Interviewer: This site on an N-acetyltransferase from Actinomycetota sets basic side chains beside aromatic ones and a glycine-rich stretch of exposed backbone. How does an antibody Fv match charge, shape and hydrogen bonding all at once?

The target sequence: MSQQITDNAGQGRYEIREDGALAGFAEYRLDAGSIVFTHTEVDPAFEGKGVGSALARGALDDVRSRDLSVVPQCPFIKAWIDRHPDYQDLLA

The starting Fv: VH: QVQLVQSGAEVKKPGASVKVSCKGSGYNFTEGDIHWVRQAPGQRLEWIGEIEPRSGDTKYNQKFKGRVTLTVDISASTAYMELSSLRSEDTAVYYCARYDLDPWMFTLDIWGQGTLVTVSS VL: DVVMTQSPLSLPVTPGEPASISCRSSQSLLSSYGYTYLNWYLQKPGQSPQLLIYGASNRASGVPDRFSGSGSGTDFTLKISRVEAEDVGVYYCMQDLYPPYTFGQGTKVEIK

Backbone model:
């Protein structure tokens, strides 16, 4: 199985794919030096496999590499950051 | 299928230590914290602590702090709980459980089969 | 520590009849972002706990729709619309908002 996390800037969302199938996404908007995460979904067919956590980690790693701060309006991304102290420095 | 398989039952004397293993399969082991929970005979479930596999970061129930150590071996997809200075009241079934963080599912969703630890003189 | 109090502690039921279990927390389990950290587990005889309900009201995958959870803040209810023989065991509510995470005393459901 191959897992790919990509930034779909055209749709304003990070996407996670498992063997080419879209397994989930994290929607965002950009706001002057910040990324605002607004909504996250994981396809029910991929539930319980750590796909949501992998998506959050991959998206936030990319955000860090871009030197952006994070505004987690999305409850999932906020909850994920709350449980991962290493990522709390990203908060705007 | 996602599962957690624990090591077998242990009989220990007071003052000894025990180390219980918990092997995960069927998911990315690094994307779910491992929690440990125990149940003494006839008692409620009691949370012991948790470990984040990637970082090794731990949180402990203060009741057990100083006697419990949680570790992971990522290459073996295995978590460990070591409890020292055993007493008779530590006789219990010890469970590992995975904390799943999918959108809107923040809970212990998969549990191991349990490991009976008996402490008797 | 957040204290979780269940009632009743023993619940003998007739098959086909409804059952209701209440759980009260000493603190609100509603997070600042709108998620309620209240879960229900069933421990069948000789087995490990299995997740029934998460987020107060969401059934876990594979859980029959005769199980439902409700409540908010500090007061929660698990209902079984028609109890079946395989539903016997001990039901626990659990909070995972504030460490140490804590469980209720358990409610033993058995066929009378």
């Amino acid at each position: 199985m191959s897992q790919q996390i990509t930034d779909n800037a055209g749709q304003g969302r990070y996407e996670i794919r498992e063997d080419g199938a879209l397994a989930g996404f994290a929607e965002y908007r950009l706001d002057a030096g910040s990324i605002v995460f607004t909504h996250t979904e994981v396809d029910p067919a991929f539930e319980g496999k750590g796909v949501g956590s992998a998506l959050a980690r991959g998206a936030l790693d990319d955000v860090r590499s871009r030197d952006l701060s994070v505004v987690p309006q999305c409850p999932f991304i906020k909850a994920w950051i709350d449980r991962h102290p290493d990522y709390q420095d990203l908060l705007a | 299928q996602v599962q957690l398989v624990q090591s077998g039952a242990e009989v220990k004397k007071p003052g000894a230590s025990v180390k219980v293993s918990c092997k995960g399969s069927g998911y990315n082991f690094t994307e779910g914290d491992i929690h440990w929970v125990r149940q003494a005979p006839g008692q409620r479930l009691e949370w012991i602590g948790e470990i984040e596999p990637r970082s090794g970061d731990t949180k402990y129930n203060q009741k057990f702090k100083g006697r419990v150590t949680l570790t992971v071996d990522i290459s073996a997809s295995t978590a460990y709980m070591e409890l020292s200075s055993l007493r008779s009241e530590d006789t219990a079934v010890y469970y590992c459980a995975r904390y799943d963080l999918d959108p809107w599912m923040f809970t212990l969703d998969i549990w191991g089969q349990g490991t009976l630890v008996t402490v008797s003189s | 520590d957040v204290v979780m109090t269940q009632s009743p502690l023993s619940l003998p039921v007739t098959p086909g009849e409804p059952a209701s279990i209440s759980c009260r927390s000493s603190q609100s389990l509603l997070s600042s972002y709108g998620y309620t950290y209240l879960n229900w587990y069933l421990q069948k005889p000789g087995q490990s706990p299995q997740l029934l309900i998460y987020g107060a009201s969401n059934r876990a995958s594979g859980v029959p729709d005769r199980f439902s959870g409700s409540g908010s803040g500090t007061d929660f209810t698990l209902k079984i619309s028609r109890v079946e023989a395989e539903d016997v065991g001990v039901y626990y509510c659990m909070q995972d908002l504030y460490p140490p995470y804590t469980f209720g005393q358990g409610t033993k459901v058995e066929i009378k």

Designer: Every structure and binding outcome here is a computer prediction, with nothing measured. H: and L: mark the binder's heavy and light chains, each numbered sequentially, and target residues have no prefix. At the start, CDR-H1 lies along K49 to R57, CDR-H3 reaches from V42 and G48 across to F76 and R83, and CDR-L1 rests near A79.

Interviewer: With that as the baseline, is the H:R54E, L:S32F mutant worse at binding?

Designer: Yes, it's predicted to be far worse. H:R54 lies against R57 despite their like charges, and L:S32 grazes K78. Glutamate looks like a natural partner for R57, but the mutant has no reliable placement on the target, and I can't separate the two mutations.

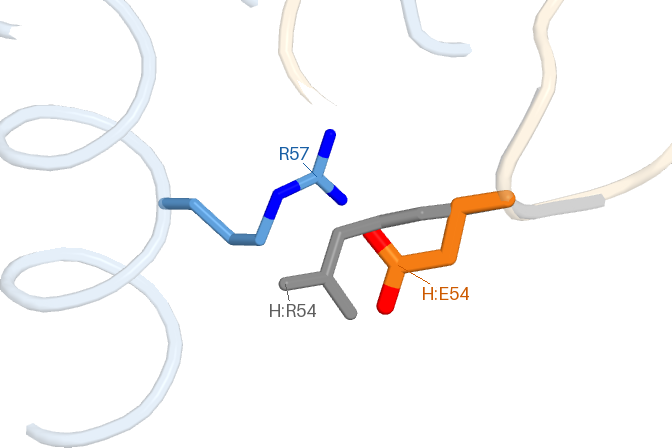
H:R54E is overlaid on the baseline pose near R57, with the old side chain gray, the new one orange and the target blue. The close-ups each come from a single predicted structure, whose polar contacts are dashed; the text counts only contacts that most of the models share.

Interviewer: How do H:D33S, H:E52S, H:R54K and H:R98Q look for binding?

Designer: Poor; predicted binding deteriorates sharply. In the baseline, H:E52 forms a salt bridge with R57, and H:R98 hydrogen-bonds to the G48 backbone. Removing those charges may loosen both attachments, though the new geometry is too uncertain to tell.

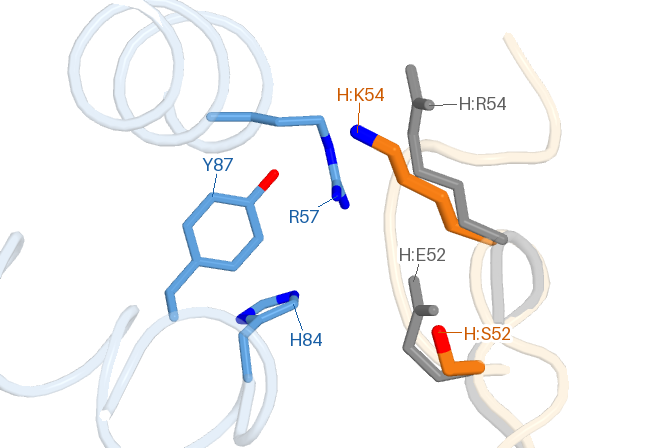
H:R54K and H:E52S are overlaid on the baseline pose beside R57, H84 and Y87.

Interviewer: If we swap in H:W104Y, does the binder hold on any differently?

Designer: Yes, it's predicted to hold on better, and this becomes the baseline. Neither ring makes a consistent target contact from this CDR-H3 position, so the contacts don't explain the gain. The smaller, more polar tyrosine may suit the loop better.

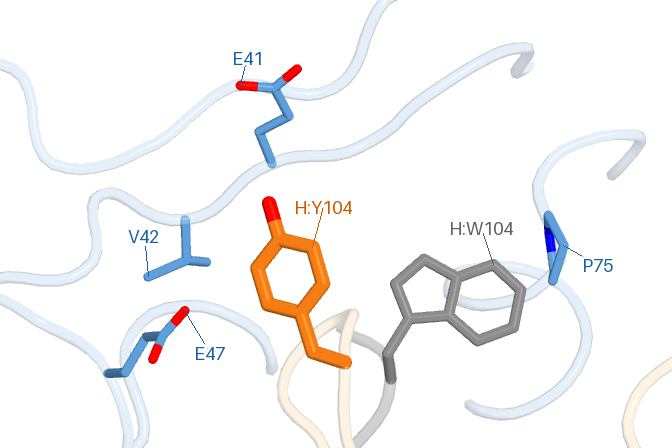
H:W104Y is shown with E41, V42, E47 and P75.

Interviewer: If we introduce H:D102Y and H:Y104W, should we expect improvement?

Designer: No, expect a steep decline. H:D102 hydrogen-bonds to the backbone at G48 and G52, and no dependable complex emerges for the mutant. Restoring tryptophan presumably surrenders the earlier gain, but the size of the drop suggests that tyrosine also fits badly against that backbone.

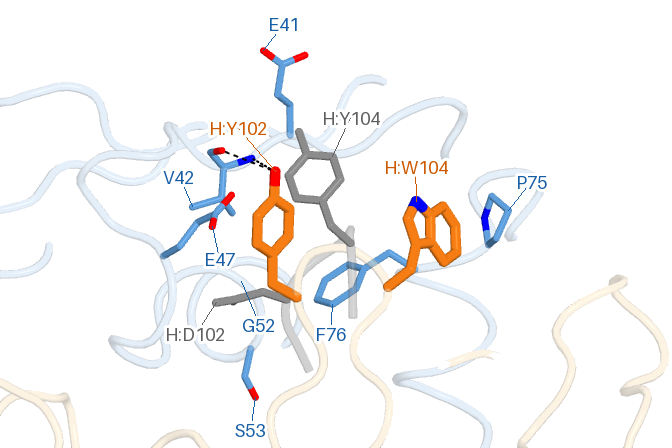
H:D102Y and H:Y104W appear with V42, E47, G52 and F76.

Interviewer: Is the H:E31N mutant worse at binding than the baseline?

Designer: Yes, worse in the prediction. In CDR-H1, H:E31 rests against G50, S53 and A54, hydrogen-bonds to S53 and pairs with the charge of R57. Asparagine keeps only G50, where it adds a hydrogen bond to the backbone. H:L101 gains a backbone bond to S53, while H:N28 loses its own to K49. Glutamate's reach and charge both seem useful.

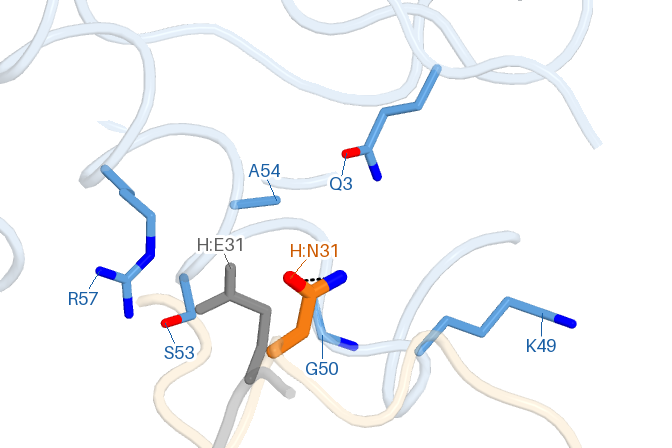
H:E31N is shown with G50, S53, A54 and R57.

Interviewer: How does combining H:Y27F, H:P103V, L:Y37R and L:Y101L look?

Designer: Poor; computed binding falls a long way. H:P103 ordinarily nestles against T40, E41, V42 and F76, while L:Y101 hydrogen-bonds to R83. Valine would relax proline's constraint on the loop, and leucine's side chain can't hydrogen-bond. Either could matter, but there's no trustworthy structure to check.

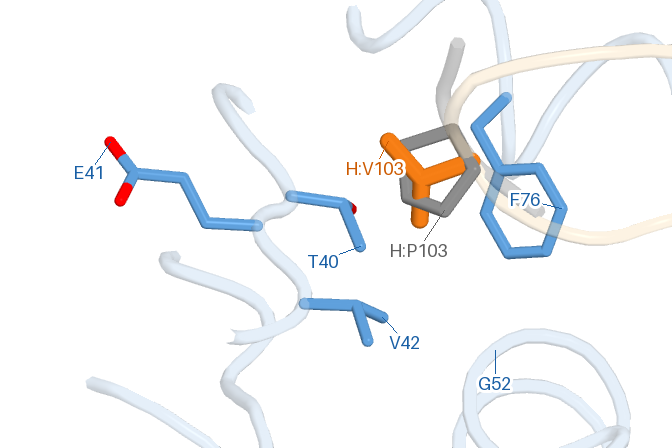
H:P103V appears among T40, E41, V42 and F76.

Interviewer: With H:D33S, H:D102R, H:P103R and L:Y37F, does the grip change?

Designer: Yes, the modelled grip is far weaker. The mutations remove the aspartates that pair with R83 and bond to the G48 and G52 backbone. Adjacent arginines also bring bulk and positive charge toward a site with basic residues of its own. That may be the trouble, although where they settle is unclear.

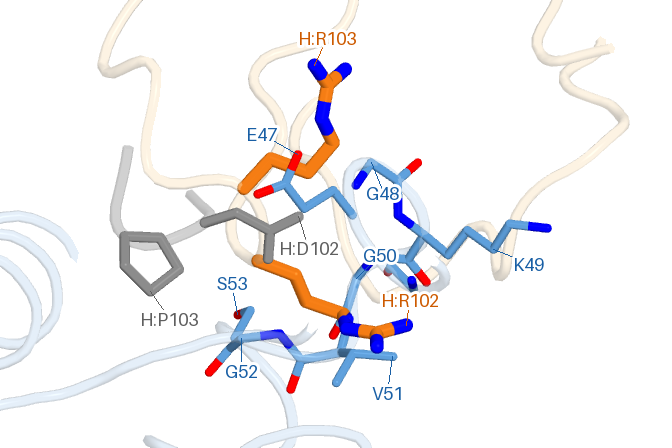
H:D102R and H:P103R are overlaid on the baseline pose along F46 to S53.

Interviewer: Should we expect improvement from H:D100N, H:D102G, H:M105I and L:Y37L?

Designer: Yes, improvement is expected, and all four enter the baseline. H:G102 gives up aspartate's hydrogen bonds and just brushes F76. H:N100 still grazes G48, H:I105 now grazes E47, and L:L37 loses a faint contact with A79.

Elsewhere, H:Y104 gains a hydrogen bond to the V42 backbone, L:Y33 meets D82, and L:Y35 meets P75. H:P103 leaves T40 and E41, and H:R98 stops packing against G48. Glycine's flexibility may let the loop reseat, but no single mutation can take the credit.

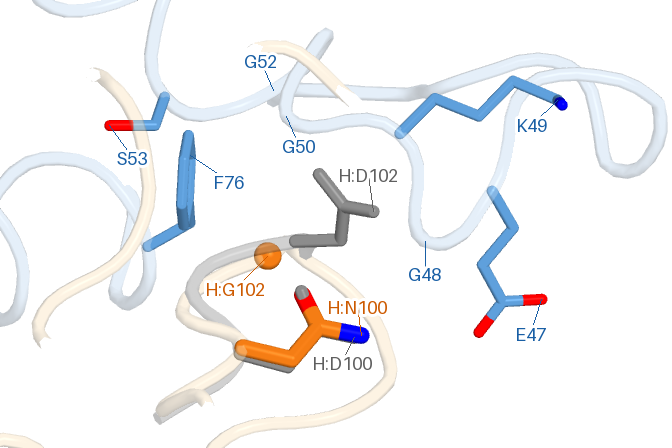
H:D102G and H:D100N are shown with G48, G52 and F76.

Interviewer: Is a mutant with H:Y27F, H:R54S, H:L101K and H:Y104P worse?

Designer: Yes, much worse by prediction, and its position on the target is unresolved. H:Y104 now lies against V42 and E47, and proline lacks both its aromatic ring and its hydrogen-bond donors. Replacing H:L101, which touches H84, with lysine also puts positive charge near R83. Both are plausible costs.

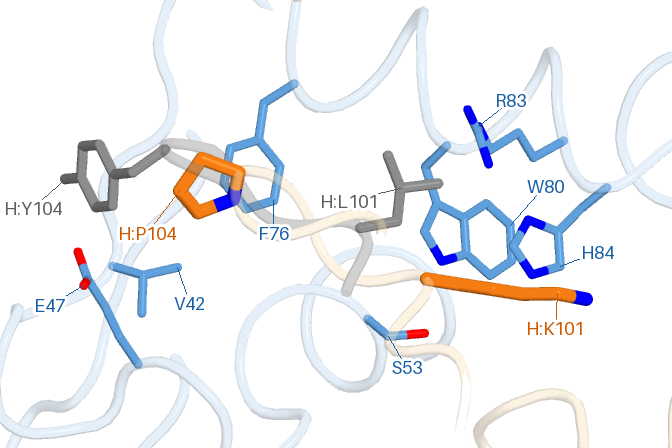
H:L101K and H:Y104P appear with V42, E47, R83 and H84.

Interviewer: How do H:G26D, H:G102I, L:S32K and L:Y35W look?

Designer: Poor, with a large predicted loss. The two glycines and the serine only skim K49, F76 and K78 respectively, while L:Y35 leans on P75. Every replacement is larger, so crowding or lost backbone freedom is possible, but no credible arrangement emerges to show it.

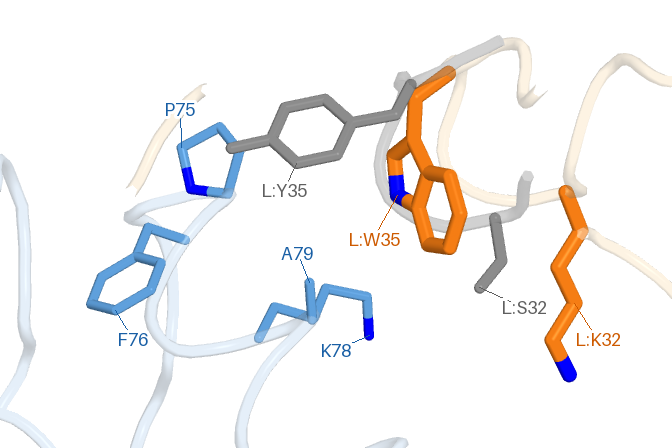
L:Y35W and L:S32K are overlaid on the baseline pose near P75, K78 and A79.

Interviewer: If we swap in H:N28Y, H:T30W, H:E31H and H:P103Y, does it hold differently?

Designer: Yes, it's predicted to lose much of its hold. The new contacts can't be assigned, but histidine can't reproduce the H:E31 salt bridge to R57, and tyrosine may not fit where H:P103 meets V42 and F76. Losing that glutamate is already unfavorable in H:E31N, so it probably contributes.

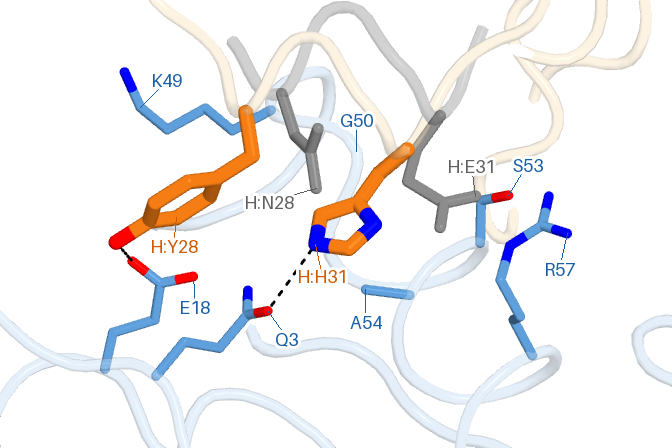
H:E31H and H:N28Y are shown with Q3, E18, K49 and R57.

Interviewer: If we introduce H:R98L alone, should the binder improve?

Designer: No, expect a decline. From the base of CDR-H3, H:R98 hydrogen-bonds to the G48 backbone. Leucine is shorter and nonpolar, and makes no lasting target contact. H:E52 gains a hydrogen bond to H84, apparently too little to compensate.

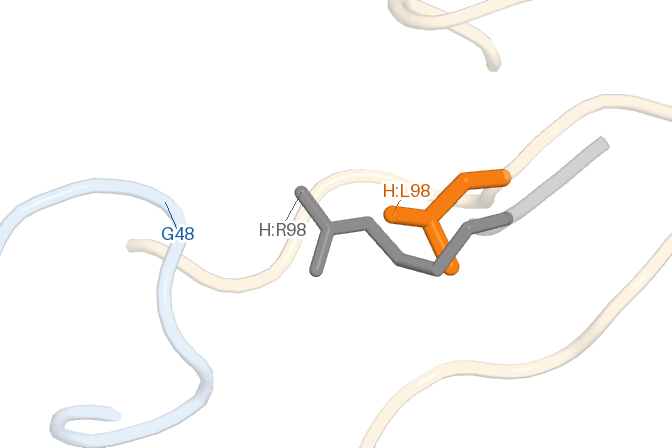
H:R98L is shown with G48.

Interviewer: Is the H:G26L, H:T30P, H:L101Y, H:G102Y mutant worse than the baseline?

Designer: Yes, computed binding is far worse. H:G26, H:T30 and H:G102 make only glancing contacts with K49, R57 and F76 respectively, and H:L101 rests on H84. The mutant can't be placed with any certainty. Tyrosine, arginine and isoleucine at H:102 all accompany large losses, which suggests little room there, although each comes with other mutations.

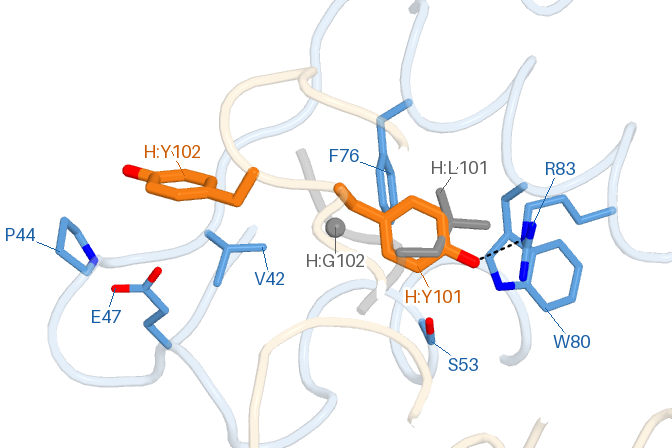
H:L101Y and H:G102Y appear with V42, F76, W80 and R83.

Interviewer: How do H:Y99D, H:N100T, H:L101T and H:Y104Q look for binding?

Designer: Poor; predicted binding drops steeply. In the baseline, H:Y99 covers R83, H:L101 touches H84, and H:Y104 sits against V42 and E47. Smaller polar residues probably strip too much packing surface from CDR-H3, though the resulting complex is too uncertain to inspect.

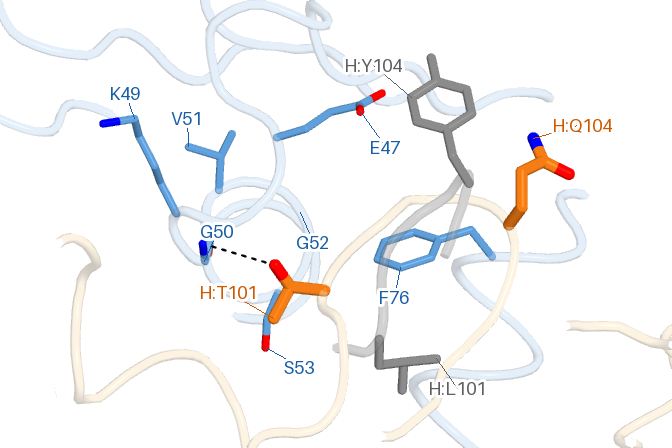
H:L101T and H:Y104Q are shown with E47, G52, S53 and F76.

Interviewer: If we swap in H:N28H and H:L101F, does the binder hold on any differently?

Designer: Yes, it's predicted to hold on far better, and both join the baseline. H:N28 offers only a backbone hydrogen bond to K49. Histidine keeps that, lies against M1 and E18, and hydrogen-bonds to Q3 and E18. In CDR-H3, H:F101 spans R83 and H84 where leucine meets only H84, and a flat aromatic ring is a natural partner for both.

H:F106 also gains contact with W80, while H:E52 loses its salt bridge to R57 and H:Y99 no longer presses against R83. Both mutations broaden the interface, so either or both could account for the gain.

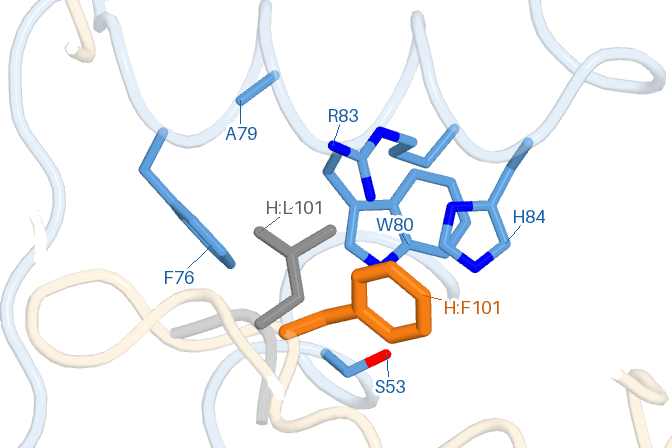
H:L101F is shown with F76, W80, R83 and H84.

Interviewer: If we introduce H:H28W, should we expect the binder to improve?

Designer: No, expect no meaningful change, so histidine stays. Tryptophan keeps the contacts with M1 and E18 and the backbone bond to K49, and rests against Q3 instead of hydrogen-bonding to it. L:S32 gains a backbone hydrogen bond to K78, and H:Y104 leaves E47. Either ring can pack and donate a hydrogen bond, and the extra size seems to add nothing.

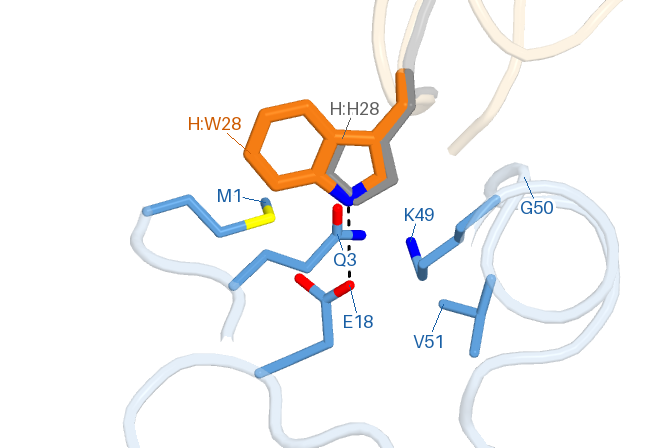
H:H28W appears with M1, Q3, E18 and K49.

Interviewer: Is the H:I105A mutant worse at binding than the baseline?

Designer: Yes, it's predicted to be far worse. Neither side chain has a persistent target contact here, so direct contacts don't explain the loss. The neighboring H:Y104 stops packing against V42, while H:Y99 settles back onto R83. Isoleucine's bulk may support the shape of CDR-H3 from within.

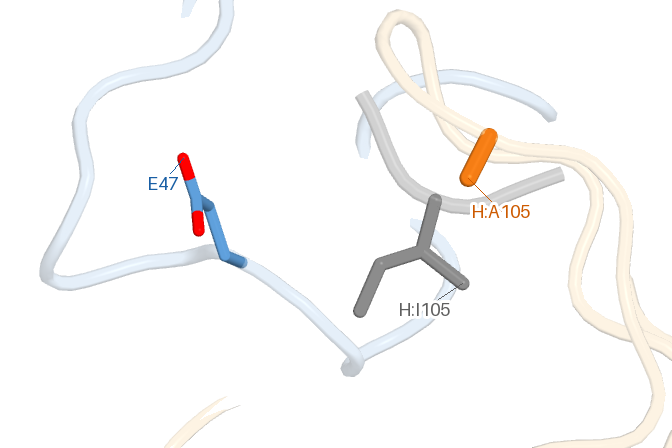
H:I105A is shown with E47.

Interviewer: Which design comes out best overall?

Designer: The one carrying H:N28H, H:D100N, H:L101F, H:D102G, H:W104Y, H:M105I and L:Y37L. It's predicted to bind far better than the starting Fv, and its interface is modelled with confidence.

Its sequence: VH: QVQLVQSGAEVKKPGASVKVSCKGSGYHFTEGDIHWVRQAPGQRLEWIGEIEPRSGDTKYNQKFKGRVTLTVDISASTAYMELSSLRSEDTAVYYCARYNFGPYIFTLDIWGQGTLVTVSS VL: DVVMTQSPLSLPVTPGEPASISCRSSQSLLSSYGYTLLNWYLQKPGQSPQLLIYGASNRASGVPDRFSGSGSGTDFTLKISRVEAEDVGVYYCMQDLYPPYTFGQGTKVEIK

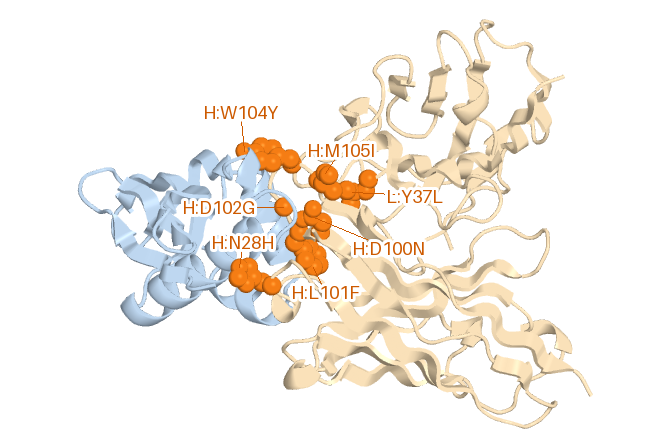
The whole final complex has the target in pale blue and the binder in pale orange, with side chains that differ from the start as orange spheres.

Interviewer: So what does this target want from a binder?

Designer: The predictions favor long, charged side chains around the glycine-rich stretch: glutamate at H:31 for S53 and R57, and arginine at H:98 for the G48 backbone. Single mutations support both, and they also support a sizeable nonpolar residue at H:105 and tyrosine over tryptophan at H:104. At H:28, histidine and tryptophan serve about equally against M1, Q3 and E18.

With less certainty about each position, the predictions favor glycine and proline at H:102 and H:103, with aromatic rings around them. H:F101 covers R83 and H84, H:Y104 meets V42 and E47, and H:F106 spans F76, A79, W80 and R83, while L:Y33 and L:Y35 line the helix from P75 to D82. They disfavor shortening H:E31, H:R98 or H:I105 and, judging only from combined mutations, bulk at H:102, replacing H:P103, or putting lysine or threonine at H:101.